Substitutions in a minibinder against ribosomal protein uL10

The target was large ribosomal subunit protein uL10 from an Anaerolineae bacterium, possibly just one domain of it.

Target sequence: MAITKSKKEQLIDAYIEQLTKSRAIVFSDYRGTSVQKIQKLRGQMRDYDTSIMVVKNTLIKIALERADMPIPEEHLTGPTAVVFLPDDTAAAAKALFEAAREVDSFSVKGAILEGQVLDADAAKELRNLPSRADVLGQLLGALQAPASELVRTLEAPASELYRTLQAPLRELALTIQSYADKGAQASA

The site took in the target's N-terminus and first helix, the loop from Tyr30 to Ser34, the helix from Val35 to Arg46, and the stretch from Met53 to Lys56. The 63-residue binder met it mainly through its second and third helices and the loop between them.

Starting binder: EITPDELLKELKELAEEYKKNPKEKEKYRDEFNDFLVEFYFYGYPYGELGKALDEMQEELDNN

In silico complex, binder last:
Amino acid sequence: MAITKSKKEQLIDAYIEQLTKSRAIVFSDYRGTSVQKIQKLRGQMRDYDTSIMVVKNTLIKIALERADMPIPEEHLTGPTAVVFLPDDTAAAAKALFEAAREVDSFSVKGAILEGQVLDADAAKELRNLPSRADVLGQLLGALQAPASELVRTLEAPASELYRTLQAPLRELALTIQSYADKGAQASA
Amino acid sequence: EITPDELLKELKELAEEYKKNPKEKEKYRDEFNDFLVEFYFYGYPYGELGKALDEMQEELDNN
């Protein structure tokens, strides 16, 4: 069976849609991995908003070019399955690599992260990527120290310390830190 | 567009052709990949089609 030209364009368009929705794309060799196991993996990854597709390499290359993304030739040699990872990339990548360990033959060749080509080892680090929400949460946590009261937010515990002292916060922080260090050192 | 039963019929024909021409393994692996592309693109259930896909893949991988 040959894929018609009309079907090829339909596939390319679908690949482009998935590529543009995805923060990261993982390239894998599916040889030795049964369709039954891939279907199980697809079902598990659905909980992480993650799609897995077997692709035709010539068509995914066209899709990558049209999406203005790099074409990782070394990752597109041989039979290829592609995993489209969402914004919460770390959670999806952890799930993928956990599941892939139990499916010995499903091997990751590499990835693309926000337009940067990664090798197989670097692709594993997608598990440690902070989510957009985590980054915003970390920034919000820093801003929860009242930024409108810069003196309040510098190094002091939030509540009464700022209002009581209004001293230069650097000198106060050094004093507090020195006191805490002496206590910890005495107990050692 | 193509049904799982039509795809299964075509896959069985491909498998019979491969058995007659085992020296052309890479041609048949490439054609087999097109079946997987369609299978996953349309999101077909495993079923009889999935089992046949596994059987063909095993023949290609072991030869």

All structures and binding outcomes here were computed, not measured in the lab. Substitutions always refer to the binder, and each mutant was compared with the working design, the best so far.

1. The first mutant had methionine in place of Phe35 and phenylalanine in place of Tyr44. It was predicted to bind more strongly and became the working design. Position 35 lost its packing on target Met1, while loop position 44 kept its backbone hydrogen bond to target Gln39, which needs no side-chain hydroxyl. These contacts did not explain the gain.

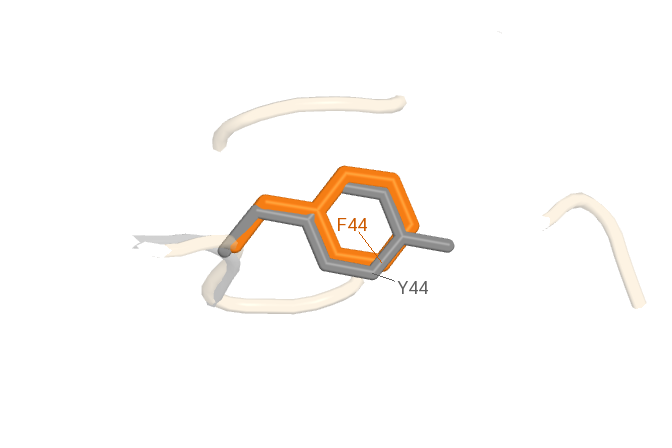
Phenylalanine in place of Tyr44, with no target residue near enough to draw; close-ups show old side chains gray, new ones orange and target residues blue. Throughout, dashed lines are the polar contacts of just the one model drawn; a bond that most other predictions lack is treated as absent in the text.

2. With tyrosine in place of Phe41 and phenylalanine in place of Asp54, predicted binding deteriorated sharply. Tyr41 hydrogen-bonded to target Gln10 but left target Ala14 and Met53, a nonpolar patch that may suit a hydroxyl poorly. In the third helix, Phe54 could not reproduce the aspartate's hydrogen bonds to the backbone of target Val35 and Gln36.

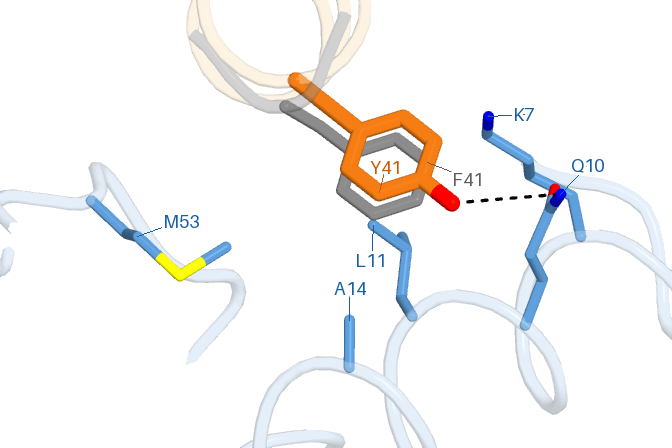
Tyrosine in place of Phe41, with target Gln10, Leu11, Ala14 and Met53.

3. Given tryptophan in place of Leu36 and alanine in place of Gln57, the binder's modelled engagement faded greatly, leaving no reliable placement. Leu36 had rested against target Tyr30 and Val54, and Gln57 had hydrogen-bonded to the backbone of target Thr33. Tryptophan may have been too bulky, and alanine cannot supply that bond.

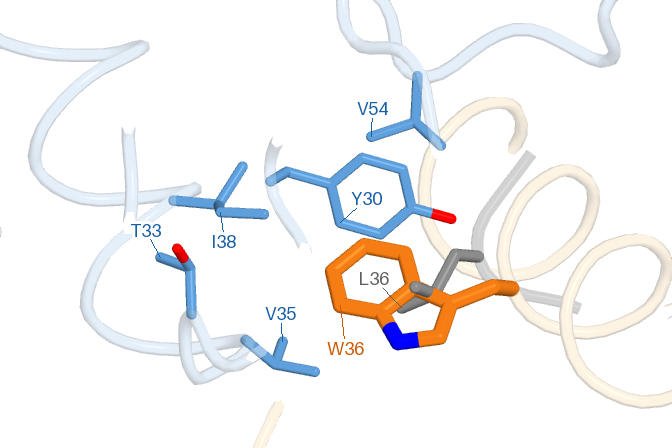
Tryptophan in place of Leu36, with target Tyr30, Val35 and Val54.

4. The predicted effect of aspartate in place of Leu36 and valine in place of Tyr46 was strongly negative, and the binder's position became uncertain. Aspartate would bring charge against target Tyr30 and Val54, while valine might not reach target Val35 and Gln36 as the loop tyrosine had.

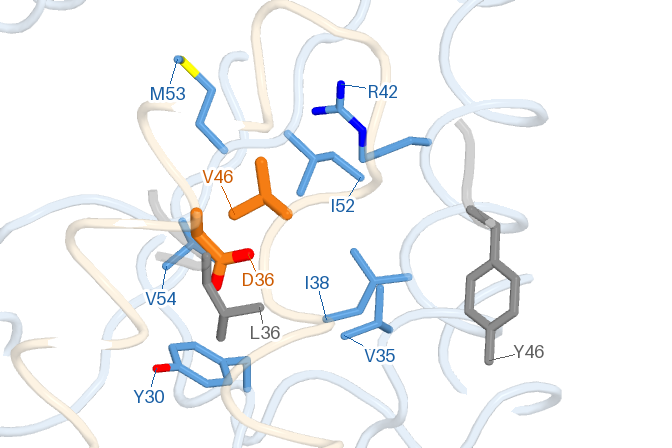
Aspartate in place of Leu36 and valine in place of Tyr46, laid onto the working design's pose near target Tyr30, Val35 and Val54.

5. A mutant with methionine in place of Tyr40 and asparagine in place of Asp54 was predicted to bind more weakly. Met40 still touched target Ile38, Arg42 and Val54, but lost target Gln39 and a backbone hydrogen bond to that arginine. Asn54 bonded to the backbone of target Val35 but no longer Gln36. A negative charge probably suits this start of a helix, where amide groups lie exposed.

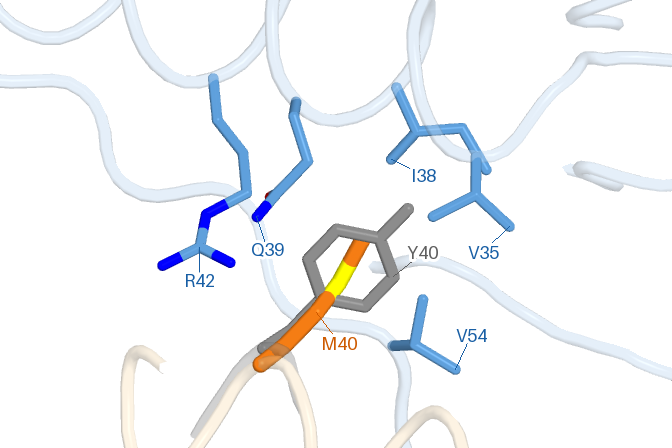
Methionine in place of Tyr40, with target Ile38, Gln39, Arg42 and Val54.

6. With alanine in place of Val37 and lysine in place of Asp54, predicted binding fell steeply, and no dependable complex emerged. Val37 had nestled among target Leu11, Val54, Val55 and Lys56, where alanine would probably leave a gap. Lysine would put positive charge by the amides that Asp54 had bonded.

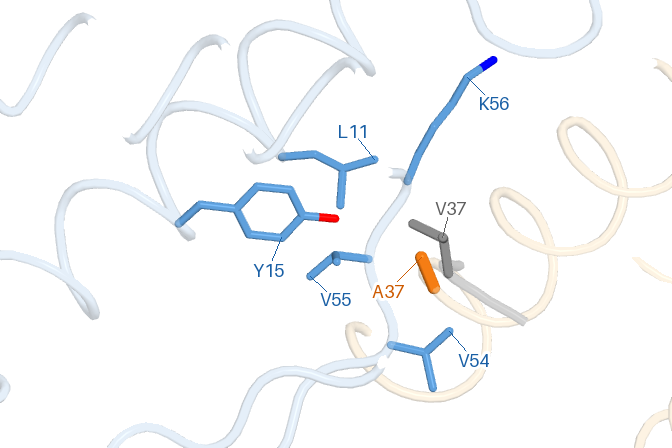
Alanine in place of Val37, with target Leu11, Val54, Val55 and Lys56.

7. Given serine in place of Asp34 and glutamate in place of Gln57, modelled engagement weakened greatly. Ser34 traded a salt bridge with target Lys56 for a hydrogen bond. Glu57 only grazed the target loop, losing packing on its Tyr30 and the bond to its Thr33 backbone, perhaps because glutamate lacks glutamine's hydrogen-bond donor.

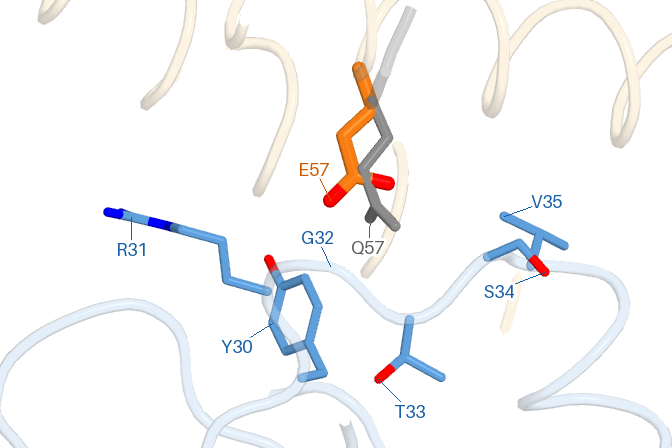
Glutamate in place of Gln57, beside the target loop from Tyr30 to Thr33.

8. The computed effect of glutamate in place of Asp34 and tryptophan in place of Tyr46 was heavily negative, with no trustworthy placement. Both substitutions kept the chemical class but added size, which might have disturbed the salt bridge to target Lys56 or the fit against target Val35 and Gln36.

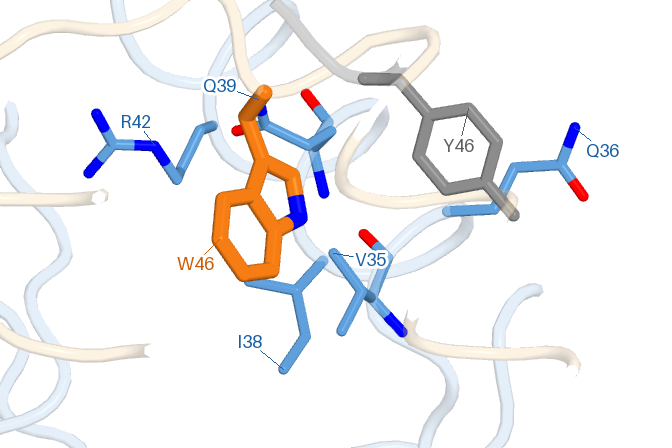
Tryptophan in place of Tyr46, laid onto the working design's pose near target Val35, Gln36 and Gln39.

9. The mutant with lysine in place of Arg29 and alanine in place of Leu36 was expected to bind more weakly. Lys29 left target Arg31, ending both packing and a close approach of like charges. Ala36 lost target Val54 and scarcely reached target Tyr30, so lost nonpolar contact may have outweighed any relief from repulsion.

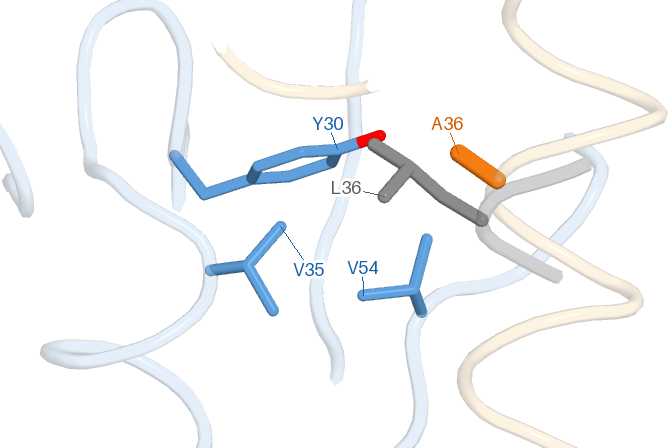
Alanine in place of Leu36, with target Tyr30, Val35 and Val54.

10. With methionine in place of Phe41 and aspartate in place of Gln57, predicted binding deteriorated markedly. Met41 kept target Gln10 and Leu11 but, like tyrosine earlier, lost target Ala14 and Met53. The short Asp57 only brushed target Thr33, without the glutamine's hydrogen bond.

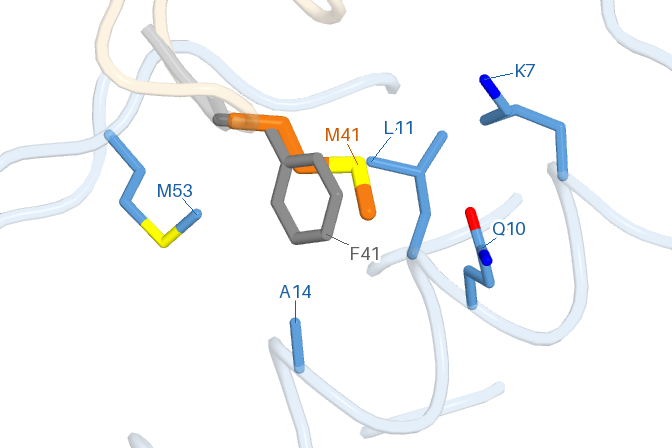
Methionine in place of Phe41, with target Gln10, Leu11, Ala14 and Met53.

11. Given aspartate in place of Tyr40 and glutamine in place of Tyr42, modelled engagement remained about steady, and the working design was kept. Asp40 gave up much of the ring's packing but formed a salt bridge with target Arg42 and a hydrogen bond to the backbone of target Val54. Gln42 lost the tyrosine's hydrogen bond to target Lys7. Gains and losses may have cancelled.

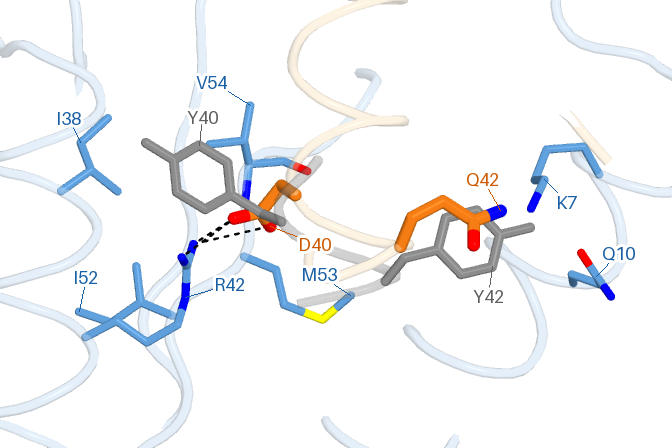
Aspartate in place of Tyr40 and glutamine in place of Tyr42, with target Lys7, Arg42 and Val54.

12. The predicted effect of asparagine in place of Phe44 and tryptophan in place of Tyr46 was strongly negative. Both loop positions kept their partners, target Gln39 for the first and target Val35 and Gln36 for the second. However, binder Asn33, Leu36 and Phe39 each lost a contact, suggesting that the altered loop shifted the second helix.

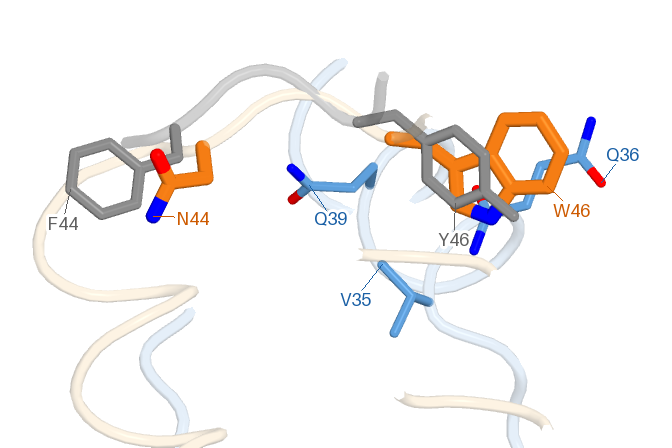
Asparagine in place of Phe44 and tryptophan in place of Tyr46, with target Val35, Gln36 and Gln39.

13. A mutant with leucine in place of Phe32 and aspartate in place of Gly43 was predicted to bind more strongly, and both substitutions were carried forward. Position 32 made no consistent target contact either way. In the loop, glycine had hardly reached target Arg42, whereas Asp43 formed salt bridges with target Arg42 and Arg46. That pairing was a plausible cause, though it was not tested alone.

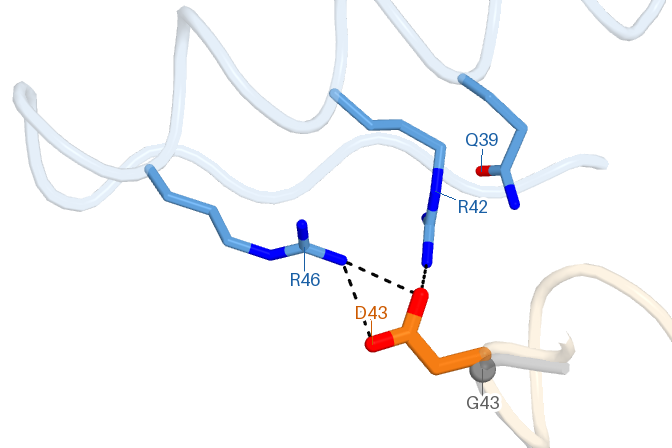
Aspartate in place of Gly43, with target Gln39, Arg42 and Arg46.

14. With lysine in place of Asn33 and arginine in place of Phe41, predicted binding dropped sharply, and the model could not place the binder convincingly. Asn33 had hydrogen-bonded to target Tyr30 and the backbone of target Val55. Phe41 had covered target Leu11, Ala14 and Met53, a surface probably ill suited to a charge.

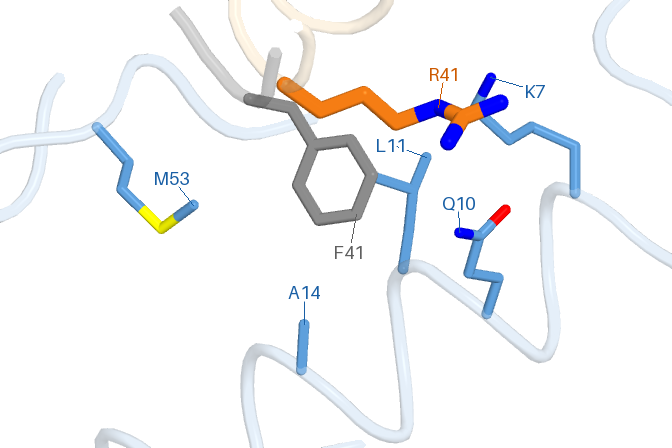
Arginine in place of Phe41, laid onto the working design's pose near target Lys7, Leu11, Ala14 and Met53.

15. Given glutamine in place of Tyr46 and tryptophan in place of Leu53, modelled engagement faded substantially. Gln46 left target Val35 and Gln36, and binder Phe39 also lost that valine. Trp53 packed against it more closely than leucine had, apparently without making up the loss.

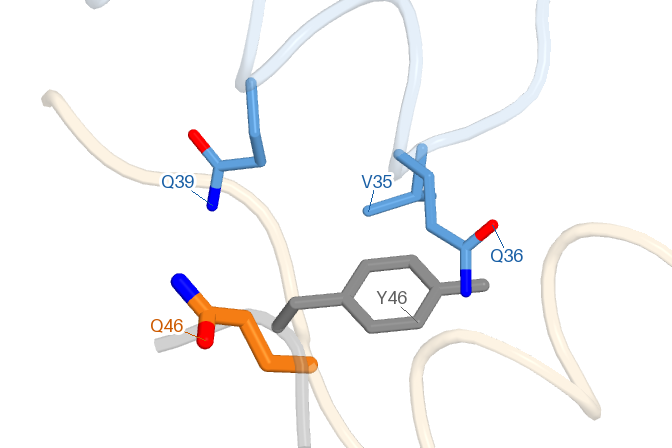
Glutamine in place of Tyr46, with target Val35, Gln36 and Gln39.

16. The predicted effect of phenylalanine in place of Met35 and tyrosine in place of Leu36 was positive, and both were kept. The restored Phe35 packed on target Met1 again, as did binder Leu7. Tyr36 retained target Tyr30 and Val54, perhaps covering them better than leucine with less bulk than tryptophan. Neither substitution could be credited alone.

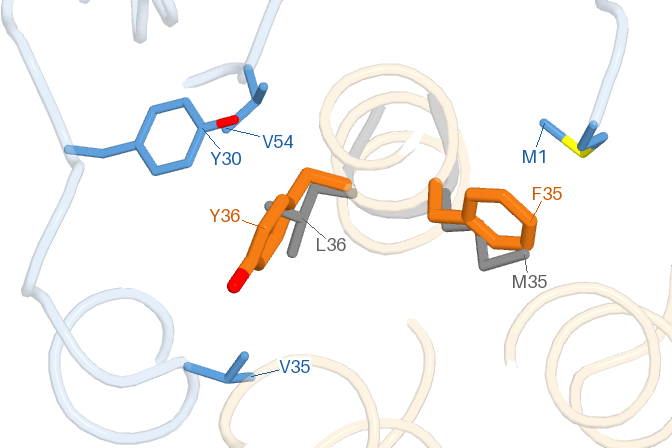
Phenylalanine in place of Met35 and tyrosine in place of Leu36, with target Met1, Tyr30 and Val54.

That mutant was the best overall, with a confidently modelled interface and predicted binding far better than the start. It differed from the starting binder by Leu32, Tyr36, Asp43 and Phe44.

Final binder: EITPDELLKELKELAEEYKKNPKEKEKYRDELNDFYVEFYFYDFPYGELGKALDEMQEELDNN

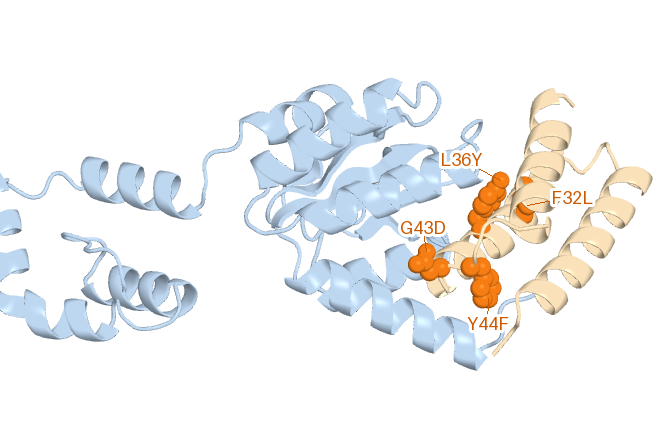
The final complex, with the target pale blue, the binder pale orange and side chains that differ from the start as orange spheres.

Because substitutions came in pairs, preferences at single positions remain inferences. The predictions favor a nonpolar center on the binder: tyrosine or leucine at 36 against target Tyr30 and Val54, valine at 37 against target Leu11 and Val54, and phenylalanine at 41 reaching target Ala14 and Met53. They also favor Tyr46 over target Val35 and Gln36, with phenylalanine at 44. Around this center, they favor aspartates at 34 for target Lys56, at 43 for target Arg42 and Arg46, and at 54 for the target's helix start, plus neutral Asn33 and Gln57 for backbone hydrogen bonds. Positions 35, 40 and 42 appeared more tolerant. The predictions argue against charged or undersized side chains in the center, tryptophan at 36 or 46, acids at 57, and giving up the negative charge at 54.